# Sizing up a nanobody against a flavohemoprotein

A tyrosine stands out among the aspartates, glutamates and leucines on one helical face of a flavohemoprotein from Gammaproteobacteria. That face is the target site for a nanobody. Every structure and binding effect described here is predicted by computation, not measured.

Target sequence: MNQHNLEIFNRSLQRVTSSPAFFDCFYDNFINQSDEISRFFKNRDMAQLKKKLRETLFMLAETAEGRPGLTLYIEMLGRIHKRLNVQRKHFNMWEEALLEAVKIYDDEYDDEVLAAWLYVIDEVIETMFSALEEARLKAS

Starting nanobody: DVQLQASGGGSVQAGGSLRLSCVASQNDIFKAAAGWYRQVPGSQRERVALIALDRISYAGSVEGRFTISRDNAKNSIYLQMNNLKPEDSAVYYCRAWGDRTYWGQGTQVTVSS

Residues are numbered sequentially along each chain, not by an antibody scheme. Each round makes one or more swaps in the binder and is compared with the baseline, the best design up to that point.

## Round 1

Q: How does R95→L, in CDR3, affect the design?

A: Predicted affinity decreases sharply. Binder R95 forms a salt bridge with target E95, whereas the leucine variant yields no reliable binding pose. Leucine cannot pair with a carboxylate, so the lost charge is a likely cause.

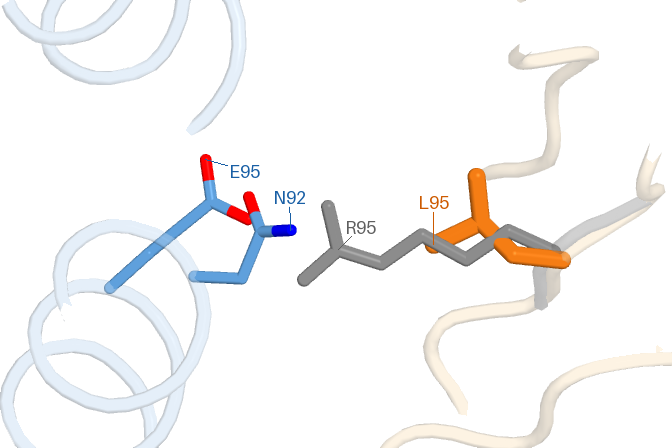
R95→L laid onto the earlier pose near target N92 and E95, with the old side chain gray, the new one orange and target residues blue. These views use one predicted model apiece and draw its polar contacts as dashes; only those that persist from model to model count as bonds in the text.

## Round 2

Q: What follows from K31→R in CDR1 with two CDR2 swaps, K31→R + A52→L + R55→S in all?

A: The calculation favors the trio, which becomes the baseline. Binder K31 only grazes target D111, but arginine forms a salt bridge with it. Position 52 moves from target A115 to L118 and Y119, surfaces suited to a hydrophobic leucine, while position 55 gives up its contact with Y119. No single swap can take the credit.

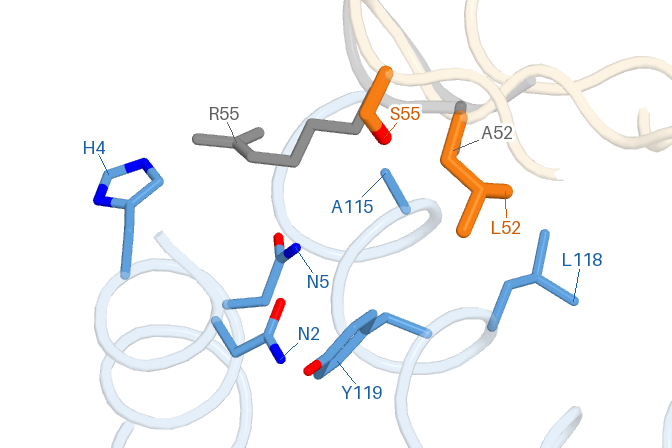
R55→S and A52→L with target residues including A115, L118 and Y119.

## Round 3

Q: What does W97→S + R100→G + T101→S do in CDR3?

A: It is strongly disfavored by the calculation. In the baseline, binder W97 hydrogen-bonds to target E95 and rests against L118. The backbone of binder T101 bonds to target E96, which binder R100 skims. With all three side chains smaller, no dependable pose emerges, and their effects cannot be separated.

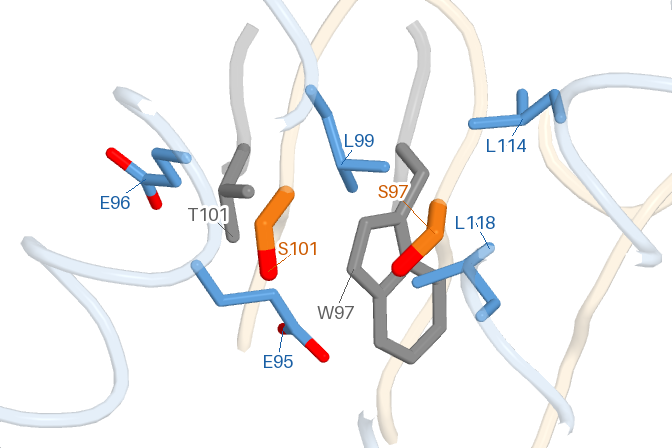
W97→S and T101→S with target E95, E96, L99, L114 and L118.

## Round 4

Q: How does W97→Y fare in CDR3?

A: Predicted affinity decreases. Tyrosine keeps the contact with target L118 but loses the hydrogen bond to E95, and a new salt bridge from binder R95 to target D122 does not compensate. Tryptophan's larger ring system, with its NH donor, seems to fit this spot better.

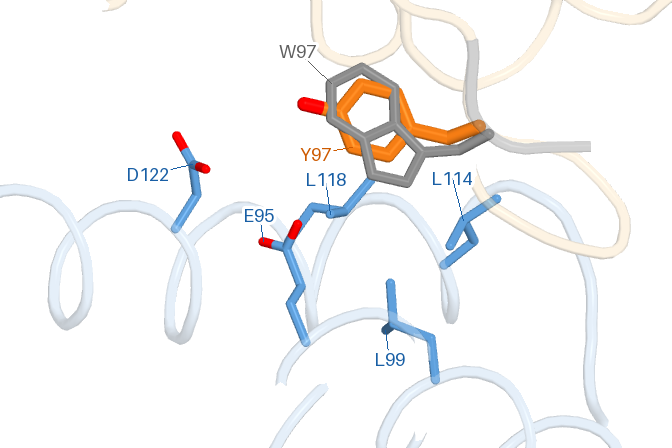
W97→Y with target E95, L99, L114, L118 and D122.

## Round 5

Q: What is the effect of D99→N, also in CDR3?

A: Predicted affinity holds about steady, and the baseline stays. Both side chains merely brush target K103, so the binder's negative charge here appears to contribute little.

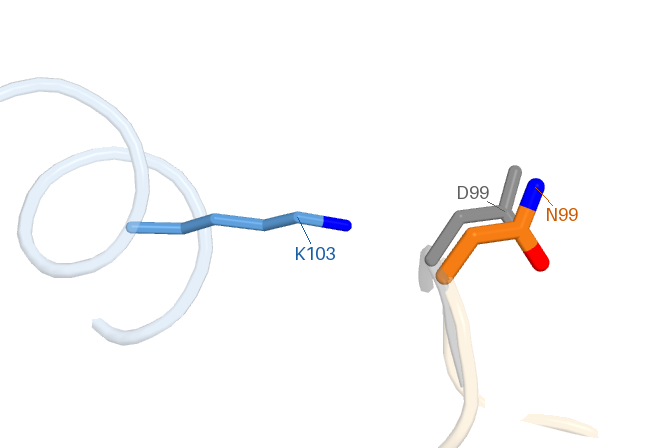
D99→N beside target K103.

## Round 6

Q: What happens with A32→Y in CDR1?

A: The calculation disfavors it heavily. Binder A32 nestles against target D111 and L114, but with tyrosine the complex cannot be modelled with confidence. A space that suits a methyl group probably has no room for an aromatic ring.

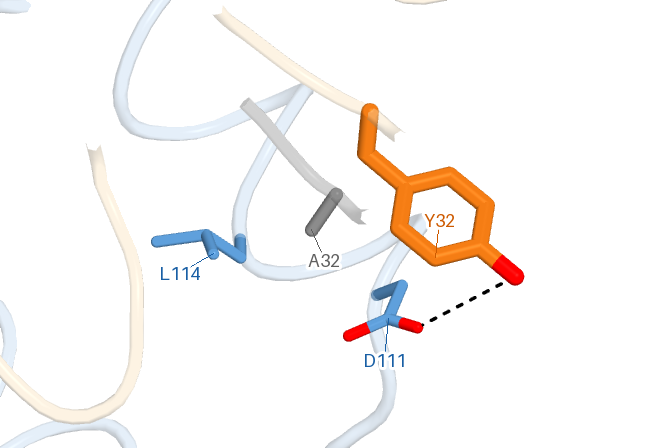
A32→Y with target D111 and L114.

## Round 7

Q: How does L50→Y + W97→Y + R100→N, spanning CDR2 and CDR3, compare?

A: There is a large decrease in predicted affinity, and no trustworthy pose. In the baseline, binder L50 and R100 only graze target D122 and E96, respectively, while W97 engages target E95 and L118. W97→Y is already unfavorable alone, and the deeper loss suggests that one or both of the other swaps add to the cost.

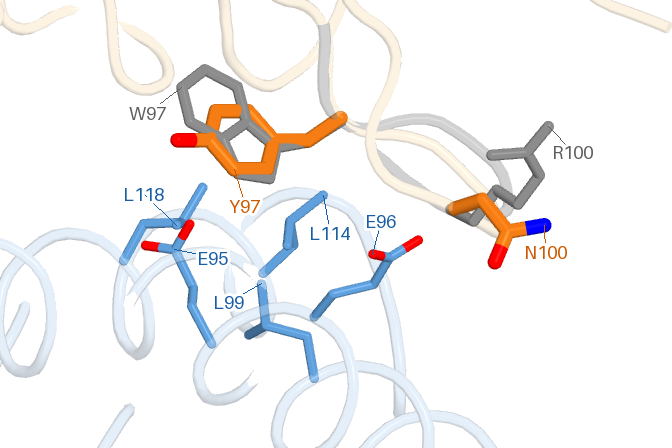
W97→Y and R100→N laid onto the earlier pose near target E95, E96, L99, L114 and L118.

## Round 8

Q: What about L50→D + L52→A + R95→H, across the same two loops?

A: This set is strongly disfavored by the calculation, with no convincing pose. It would put an acid near target D122, shrink the side chain lying against target L118 and Y119, and give target E95 a mostly neutral histidine in place of arginine. The last change echoes round 1, though any of them could contribute.

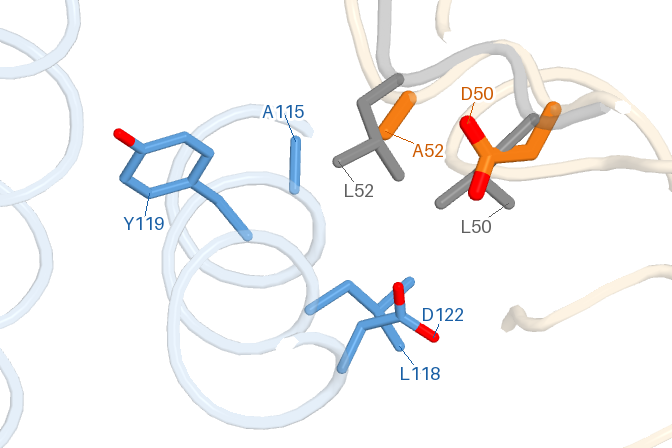
L52→A and L50→D laid onto the earlier pose near target A115, L118, Y119 and D122.

## Round 9

Q: What does I56→P do in CDR2?

A: Predicted affinity increases, and the proline is carried forward. Neither residue makes lasting contact with the target, so contacts do not explain the gain. Proline restricts the backbone and may steady the loop.

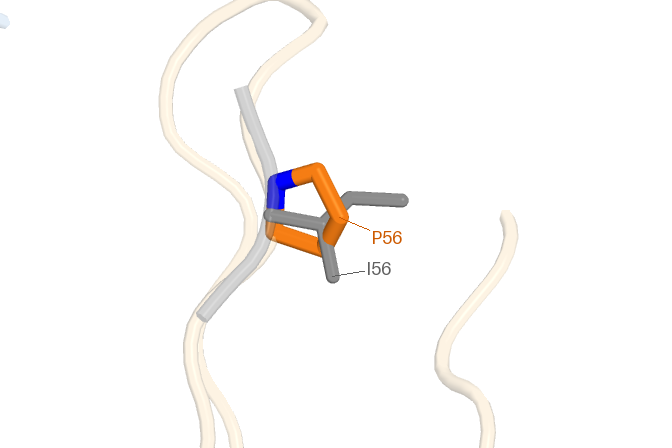
I56→P, with no target residue close enough to draw.

## Round 10

Q: How does the design respond to G98→A in CDR3?

A: The swap is favored by the calculation and joins the baseline. Position 98 has no stable target contact before or after, but other contacts shift. Binder R95 gains a salt bridge to target E96, binder W97 settles against target E95, and framework Q44 hydrogen-bonds to target Q87. Binder A32 loses touch with target L114. Alanine, less flexible than glycine, may help position the loop.

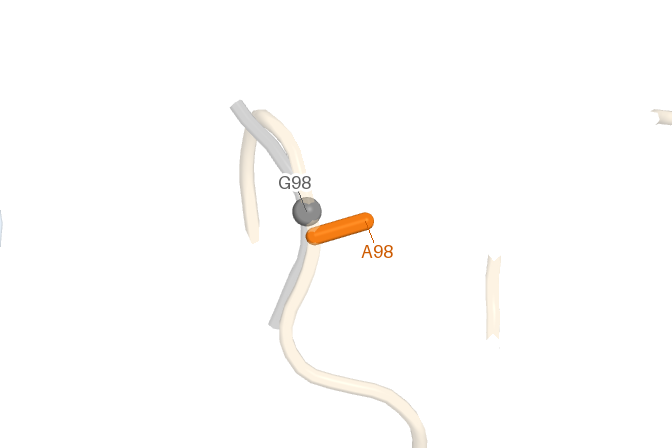
G98→A, with no target residue near enough to show.

## Round 11

Q: What comes of R31→K + A32→S + W97→Y, in CDR1 and CDR3?

A: Predicted affinity decreases steeply. Binder S32 hydrogen-bonds to target D111, but position 31 loses its salt bridge there. Binder Y97 retains target L118 while letting go of E95 and L114. The result fits round 4, although the swaps are not tested separately here.

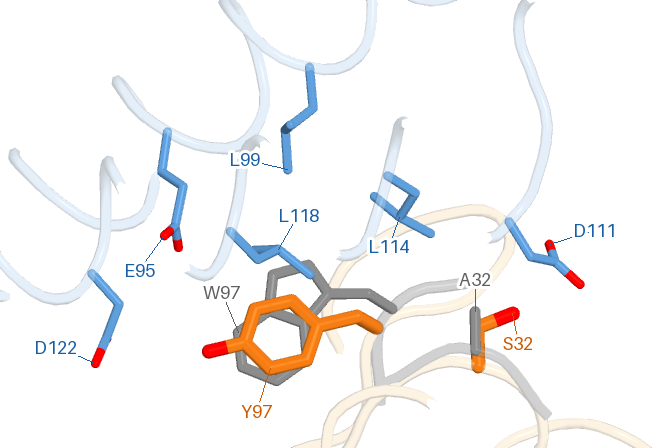
W97→Y and A32→S with target residues including E95, D111, L114 and L118.

## Round 12

Q: How does L53→F + S55→G + W97→F, in CDR2 and CDR3, turn out?

A: The calculation strongly disfavors it and finds no reliable pose. In the baseline, binder L53 lies against target D111, E112 and A115, while S55 has no steady partner. Phenylalanine cannot make the hydrogen bond from binder W97 to target E95, a plausible cause, but the CDR2 swaps may matter too.

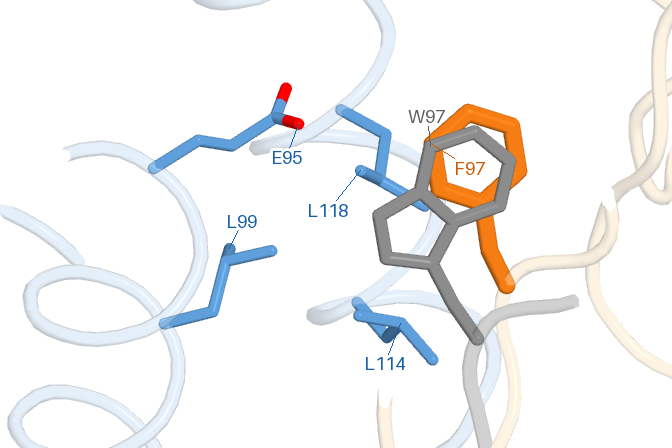
W97→F with target E95, L99, L114 and L118.

## Round 13

Q: What is the result of L53→R in CDR2?

A: Predicted affinity is essentially unchanged, so leucine stays. Arginine keeps the contacts with target D111, E112 and A115 and adds salt bridges to both acids, while binder A32 regains target L114. The cost of stripping water from these charges may offset their attraction.

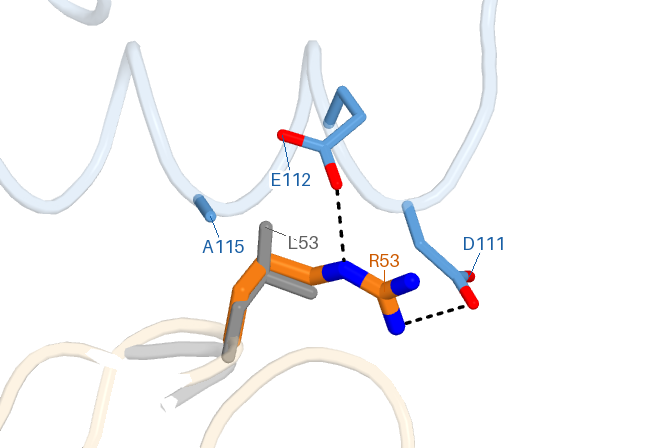
L53→R with target D111, E112 and A115.

## Round 14

Q: How does R95→K compare in CDR3?

A: The calculation shows no real preference, and arginine is retained. Lysine preserves the salt bridge to target E95 but drops N92 and E96, and binder T101 also loses target E96. Together with round 1, this suggests that the charge pairing with E95 matters more than the surrounding contacts.

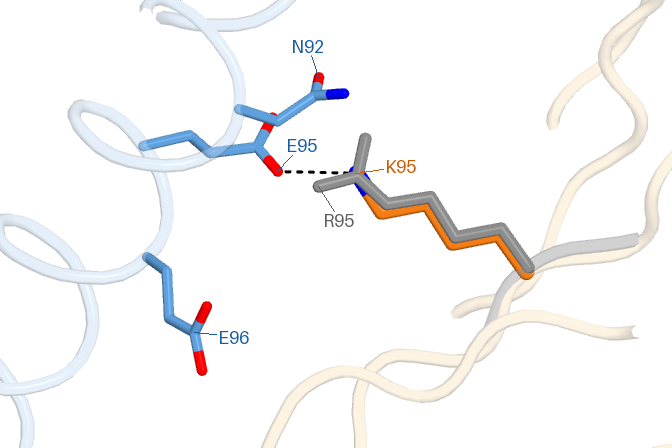
R95→K with target N92, E95 and E96.

## Round 15

Q: What does D28→N do in CDR1?

A: Predicted affinity stays level, and the baseline stands. Neither residue holds a contact with the target, which may be why removing the charge makes so little difference.

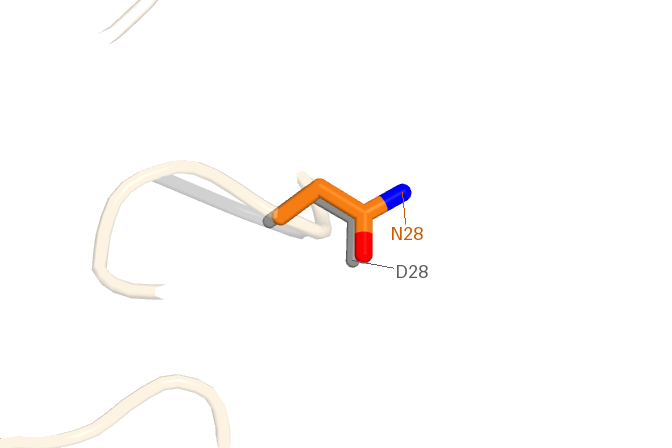
D28→N, with no target residue within drawing range.

## Round 16

Q: What is the outcome of R31→K + A32→S + L52→A, in CDR1 and CDR2?

A: The set is neither favored nor disfavored, and it is not adopted. Binder K31 keeps the salt bridge to target D111, while S32 bonds to that residue's backbone and touches target L114. Binder A52 trades target L118 for A115 and keeps Y119, as binder L50 takes up L118. Binder S55 and T101 gain hydrogen bonds to target N5 and E96, respectively, and binder L53 loses target D111. Round 11 shares both CDR1 swaps, which points toward W97→Y as the main liability there.

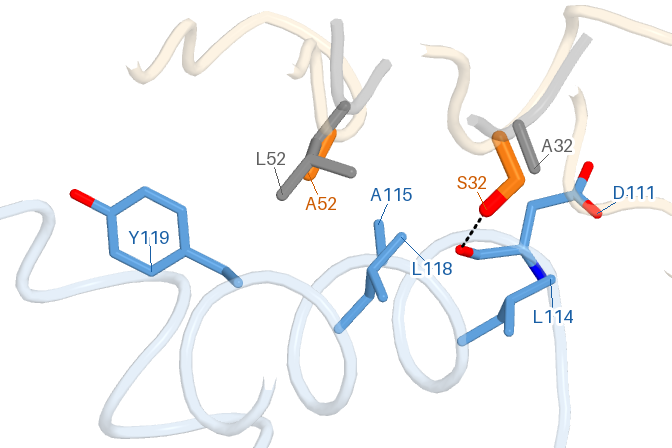
A32→S and L52→A with target D111, L114, A115, L118 and Y119.

## The best design

The best design is the baseline from round 10, carrying K31→R + A52→L + R55→S + I56→P + G98→A. Its modelled interface is confident, and its predicted affinity is far higher than that of the starting nanobody.

Final nanobody: DVQLQASGGGSVQAGGSLRLSCVASQNDIFRAAAGWYRQVPGSQRERVALILLDSPSYAGSVEGRFTISRDNAKNSIYLQMNNLKPEDSAVYYCRAWADRTYWGQGTQVTVSS

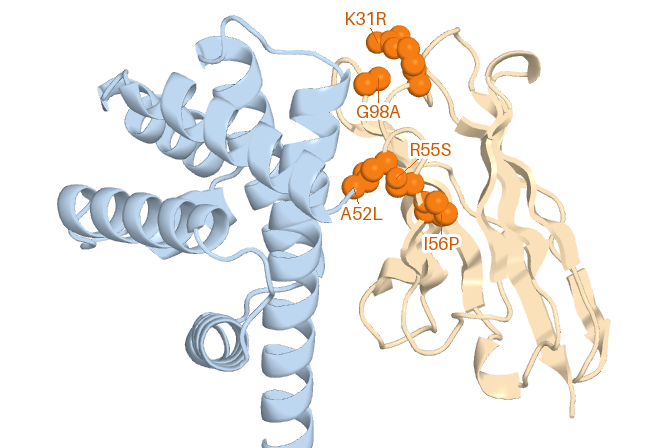
The final complex, with the target pale blue, the binder pale orange and side chains that differ from the start as orange spheres.

## What this target wants

The predictions favor two CDR3 anchors at target E95: a positive side chain, arginine or lysine, at binder position 95, and tryptophan at 97, which also covers target L114 and L118. Near target D111 they favor a small residue at binder position 32, beside a basic one at 31.

In CDR2, leucines at 52 and 53 lie along the target helix, although alanine at 52 is tolerated in one combination and arginine at 53 brings no predicted gain. Proline at 56 and alanine at 98 are favored without steady target contact. Framework Q44, R45 and R47 meet the target around R88 and D122, but no round tests them.

The predictions argue against removing the charge at binder position 95, replacing the tryptophan at 97 or putting a bulky ring at 32.